# Tuning a minibinder against a Comamonadaceae nickase/helicase domain protein

The target was a conjugal transfer nickase/helicase domain-containing protein from Comamonadaceae, possibly just one domain of it.

Target sequence: MEPVLLSPFLPELPHEMAAQQVEPSASALDFINWLQQGLAHRSLKYNEAGALVHFTAEGMALVSPLIFKTYFAERHGSVSNAESDAQALQVQREVIKAGWHLMGPGKTNILKYQVLGRAGVPVGKLSAGVLTRPDRWVVPVPPSNPVLRLL

Starting 63-residue minibinder: MKSDEELFDEVMDEFDSALYLQLFQDFQRENGGDPNDWGSFTREDFRKYLRYLIRYAERNLRR

Predicted starting complex, target first:
């Protein structure tokens, strides 16, 4: 019997793959599944001040590294220490290796946003890894959060 | 003499995102604001929040 094609998803077209993209690791896949389910089931908020997910013109901004610490704590129990933080940051690195994110100038993996209050008053800053193509992960894509301005 | 905005930028360099989000929400709850709404934050709220952050840093991050 002919072995199954490299992909059982027929036909799997060769992606026009960037030379730097690799197959996502199991932890990156579990993270993105957790994120998708959290948004779909509304257990993860978005576009609110307490939210770890914000939609912007650049994509789906994930408050970092906090979202990975939250993911790790939920999957492995509520432990916040140097060891669990390091493991959560490893998940962040695996998501970066998956190549889903927007790379900024100078190969930066984290973008900064100004948080704007009433009448444009600056009220804080957020650091976020931004996933491109938010329609890959959530349908419909929510409106952009108007209080975030890319720095 | 530093402006409130300049001092805020300096203070915010001392806080990570998790602490910043927690402190913003705590501040709003304590001051009758909406902890989920950035867009309602006024200039007066900014000044009060700045003092709140400085007090927090003095009690928890400095000696």

All structures and binding effects here were predicted by computation, and none was measured.

## The binder's loop and its flanking helices

Step 1 paired the loop swaps G39A and F41M and was predicted to be harmless, with no real gain. Before and after, both positions made backbone hydrogen bonds with target R118, and methionine took over phenylalanine's contact with target V123. The preserved contacts fit the tie, and the starting design remained the incumbent.

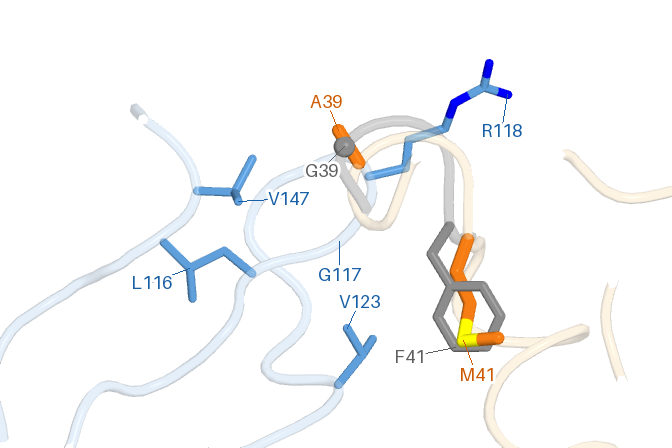
Binder G39A and F41M near target R118 and V123, with old side chains gray, new ones orange and target residues blue. In every panel, a dashed line is a polar contact in that particular model; only those that persist from model to model count as bonds in the text.

Step 2, F24M in helix 2 with Y49R in helix 3, was predicted to weaken binding greatly. Binder F24 had rested against target A49, while binder Y49 had no consistent target contact. The variant could not be placed reliably, so neither swap could be singled out.

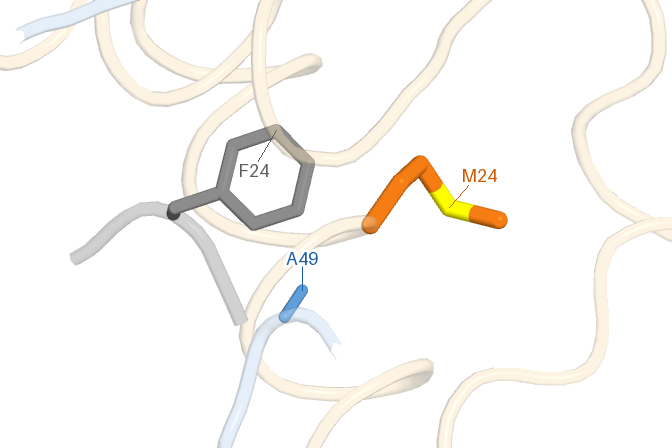
Binder F24M beside target A49, with the variant laid onto the earlier design's pose.

Step 3 made the loop swap T42Q, which was predicted to be very harmful. Threonine had only grazed target R118, and the variant's placement was uncertain. That contact hardly explained the loss, but a threonine just before a helix can cap it, a job glutamine does poorly.

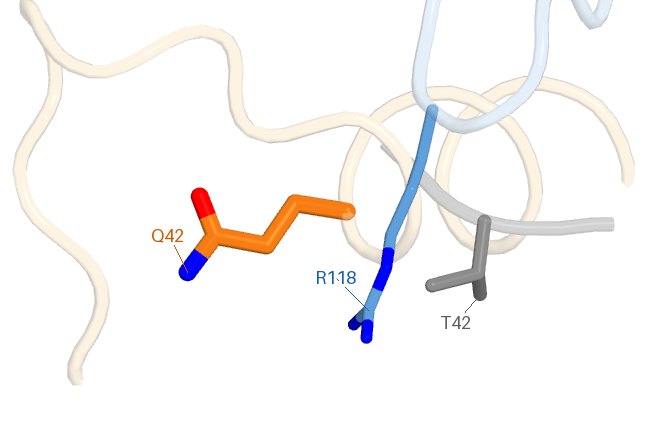
Binder T42Q beside target R118, with the variant overlaid on the earlier design's pose.

## Around target V121, P122 and A49

With step 4, F46L in helix 3, the design was predicted to bind more tightly. Phenylalanine had only brushed target P122, whereas leucine settled against both V121 and P122, probably because its smaller, branched shape suited this nonpolar patch. Elsewhere, binder E5 gained contact with target P122, binder F24 reached target V123, and binder Q25 hydrogen-bonded to the backbone of target A49. This became the incumbent.

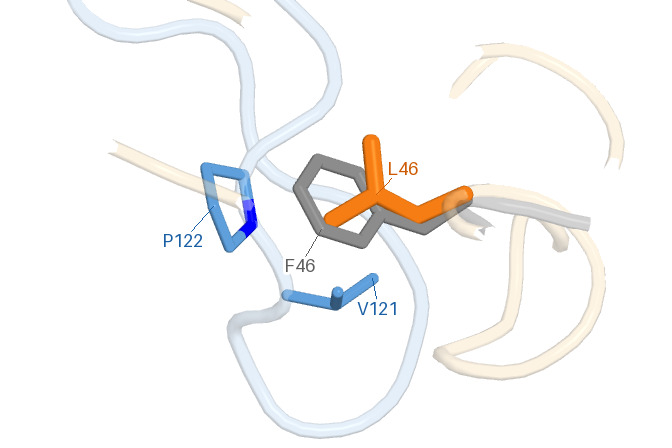
Binder F46L with target V121 and P122.

Step 5 combined F24L and Q25F in helix 2 and was predicted to weaken binding. Leucine kept the contact with target V123 but lost A49, and phenylalanine could not replace glutamine's hydrogen bond. Binder N36 also lost its backbone bond to target A49, suggesting that this edge of the interface had loosened.

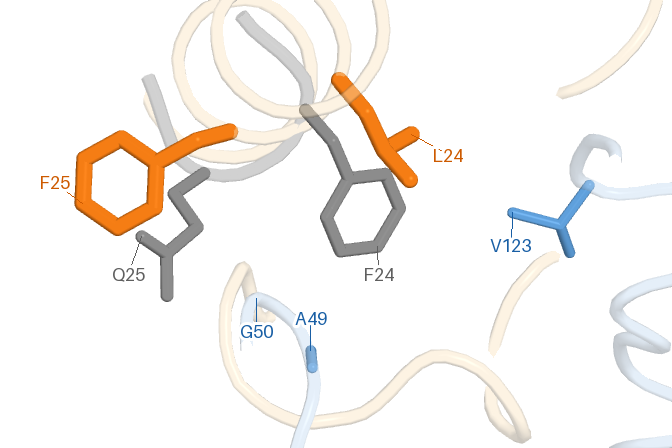
Binder F24L and Q25F near target A49, G50 and V123.

In step 6, S40F in the loop and L46Q in helix 3 gave a design predicted to bind much more weakly. Binder S40 had lightly touched target R118, and L46 had covered target V121 and P122. No dependable arrangement emerged. A polar amide may have suited that patch poorly, though the bulkier loop residue could also have been responsible.

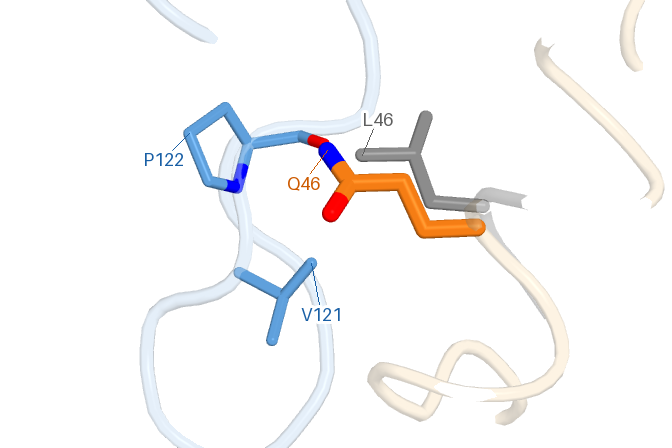
Binder L46Q with target V121 and P122.

## Binder positions 41 and 20, beside target V123

Step 7, the loop swap F41Y, was predicted to be very harmful. Binder F41 had lain against target V123 while its backbone bonded to target R118. Adding just a hydroxyl left the complex uncertain, perhaps because the group found neither room nor a partner.

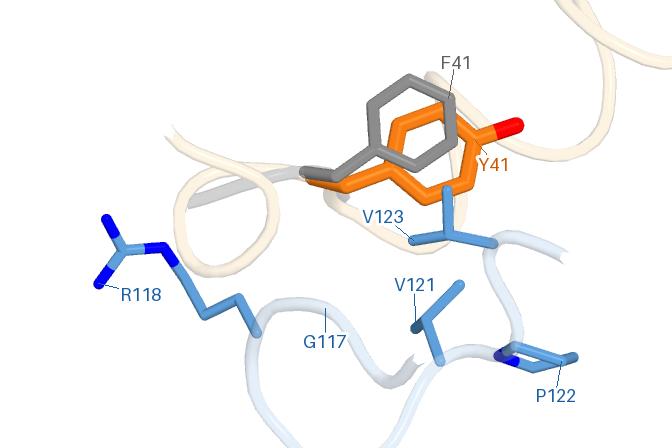
Binder F41Y near target R118, V121 and V123.

Step 8 tried F41L, and this too was predicted to weaken binding sharply. With no reliable placement, the fate of the contacts with target R118 and V123 was unknown. Since methionine had been tolerated in step 1, shape probably mattered as well as hydrophobicity: leucine branches where methionine is slender and flexible.

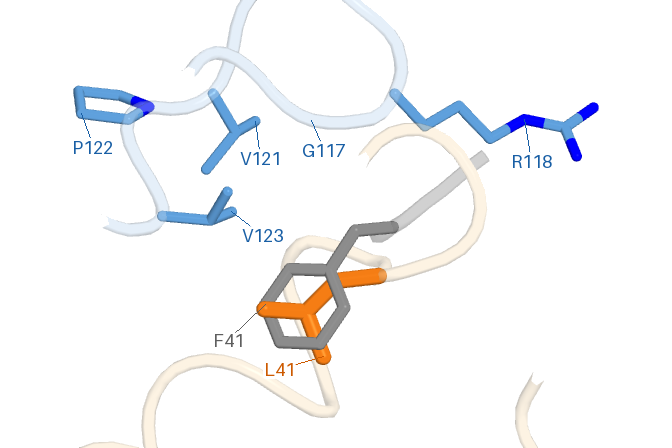
Binder F41L near target R118, V121 and V123.

Step 9 joined Y20I in helix 2 to F41M, and the pair was predicted to bind far more weakly. Binder Y20 had hydrogen-bonded to the backbone of target V123, the residue F41 also leaned on, and an isoleucine side chain cannot make that bond. Step 1 cast suspicion on Y20I, but the background differed and this variant had no trustworthy pose.

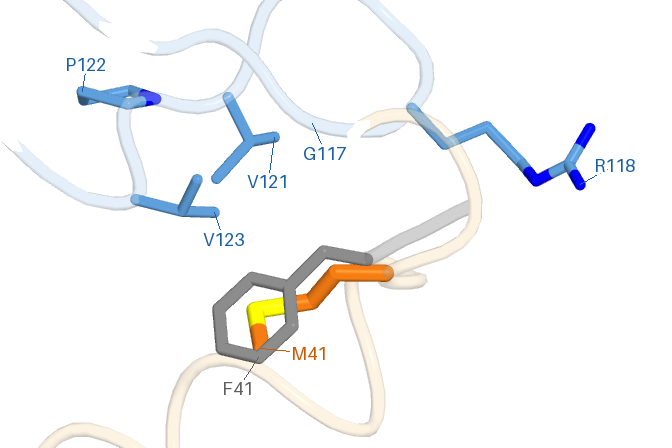
Binder F41M near target R118, V121 and V123.

For step 10, Y20G with F41Y was predicted to be harmful. Glycine removed the side chain that bonded to target V123 and tends to destabilize helices, while tyrosine again altered the loop contact. Placement stayed uncertain, and the contacts did not explain why the loss was milder than with F41Y alone.

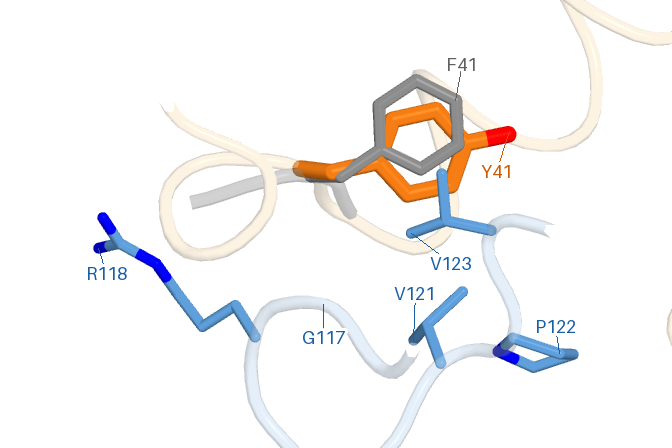
Binder F41Y among target G117, R118 and V121 to V123.

## Helix 3 against target V121

Step 11, L46A, was predicted to weaken binding. Alanine only skimmed target V121 and P122, binder Q25 lost its bond to target A49, and binder W38 lost contact with target V123. Leucine had now outperformed both a larger and a smaller residue, suggesting a preference for medium size.

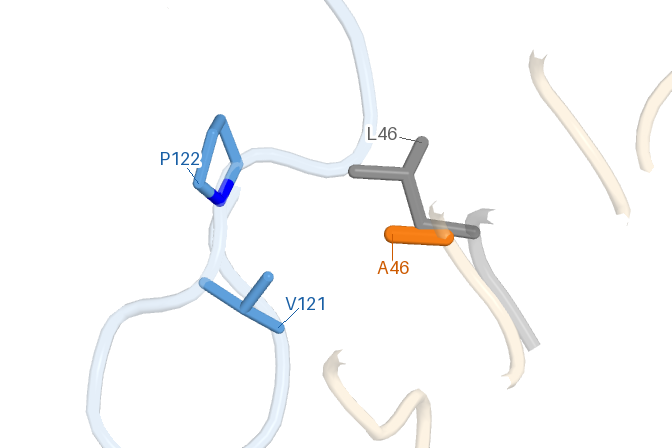
Binder L46A with target V121 and P122.

After step 12, R43V in helix 3, the design was predicted to bind more weakly. Valine still met target V121, as arginine had, but binder Y20 and Q25 lost their hydrogen bonds and W38 slipped off target V123. The swap may have shifted how the binder sat. The F46L design remained the incumbent.

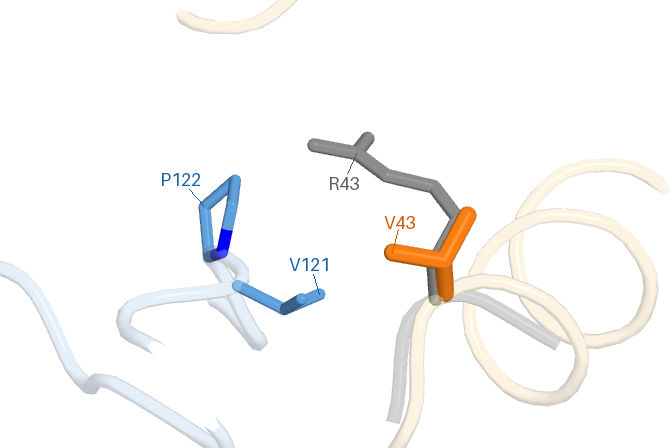
Binder R43V with target V121 and P122.

## Along the target strands, from R118 to K125

Step 13 combined M12L in helix 1 with G39A in the loop and was predicted to be helpful. Methionine had made no lasting target contact, but leucine lay against target G124 and K125, whose long side chain offers nonpolar surface. Binder A39 kept the backbone bond to target R118, while binder Y20 and Q25 lost their hydrogen bonds. The new packing plausibly outweighed those losses, though neither swap was tested alone. Both entered the incumbent.

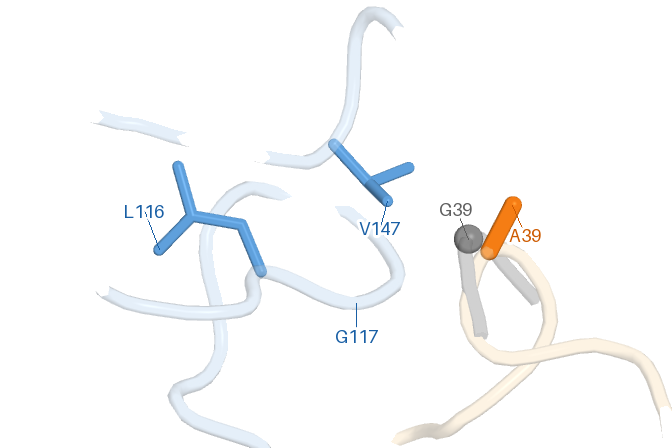
Binder G39A near target L116, G117 and V147.

Step 14, F41M in the loop with Y49L in helix 3, was predicted to strengthen binding greatly. Methionine kept the backbone bond to target R118 and the contact with V123 but gave up V121. Binder position 49 only grazed target V123, before and after. Binder Y20 traded packing against that valine for a hydrogen bond to its backbone, and binder N36 gained contact with target E48. Meanwhile, binder F24 lost target V123 and binder L46 lost target P122. These mixed changes did not explain so large a gain, and the credit belonged to the pair, which was carried forward.

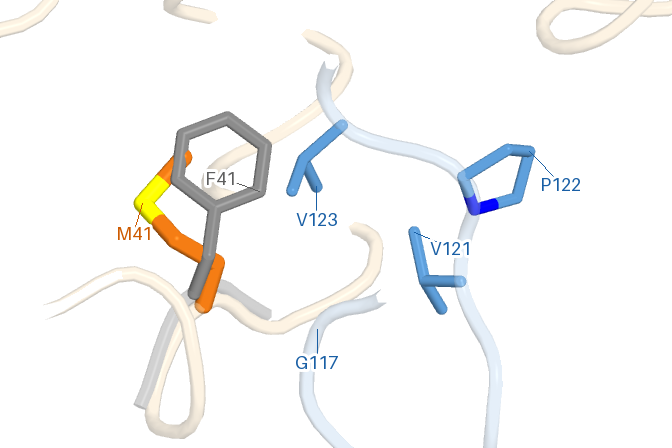
Binder F41M near target G117, V121, P122 and V123.

Step 15 brought L12K in helix 1 and Q25F in helix 2, together predicted to be very harmful. Binder L12 had covered target G124 and K125, while Q25 had scarcely reached target G50. The variant could not be positioned with confidence. Repulsion between the new lysine and target K125 was plausible, but Q25F had also featured in an earlier loss.

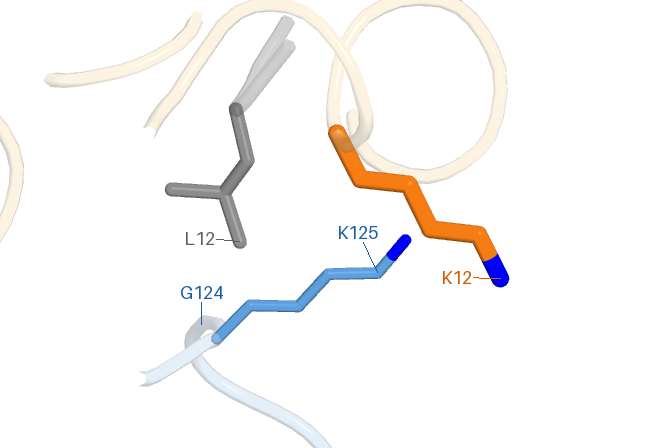
Binder L12K with target G124 and K125.

## The target's A49 loop and V121 patch

Step 16, N36W in the loop with L46Y in helix 3, gave a design predicted to bind much more weakly. Tryptophan kept the backbone bond to target A49 and exchanged contact with E48 for K45, A49 and G50. Tyrosine spread over target V121, P122 and V123, where leucine had met V121. The broader contact did not account for the loss, though the larger rings may have strained the fit.

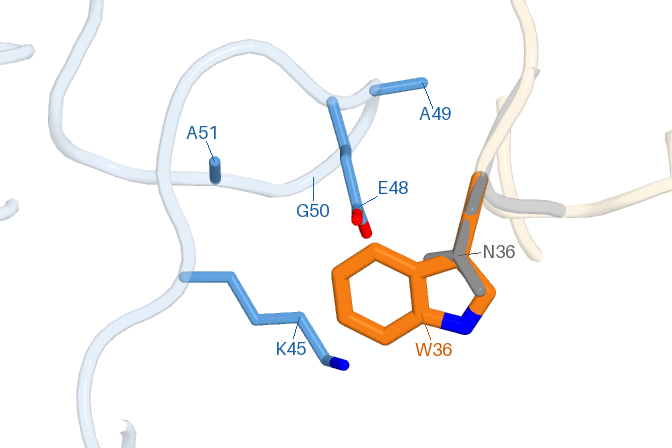
Binder N36W near target K45, E48, A49 and G50.

## The whole interface

The best design came from step 14 and carried M12L, G39A, F41M, F46L and Y49L. It was predicted to bind far more tightly than the start, with a confidently modelled interface.

Final sequence: MKSDEELFDEVLDEFDSALYLQLFQDFQRENGGDPNDWASMTREDLRKLLRYLIRYAERNLRR

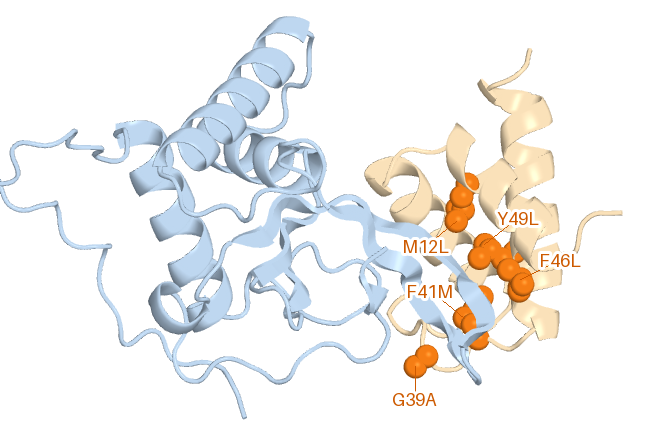
The final complex, with the target pale blue, the binder pale orange and side chains that differ from the start as orange spheres.

The predictions favored a binder loop anchored by backbone hydrogen bonds, from N36 to target A49 and from A39 and M41 to target R118. Between those anchors, binder W38 lay against a largely nonpolar surface including target V115, L126 and V147, while in helix 1, D9 and D13 formed salt bridges with target K125. The tryptophan and these aspartates were never swapped, so their importance rested on modelled contacts alone.

Around this core, the predictions favored leucine at binder positions 12 and 46, phenylalanine at 24, a hydrogen-bonding tyrosine at 20, and methionine at 41 paired with leucine at 49, keeping T42 and R43. They argued against tyrosine or leucine at 41 and against shrinking 46 to alanine. On the evidence of paired swaps only, they also disfavored lysine at 12, phenylalanine at 25, tryptophan at 36, and glutamine or tyrosine at 46.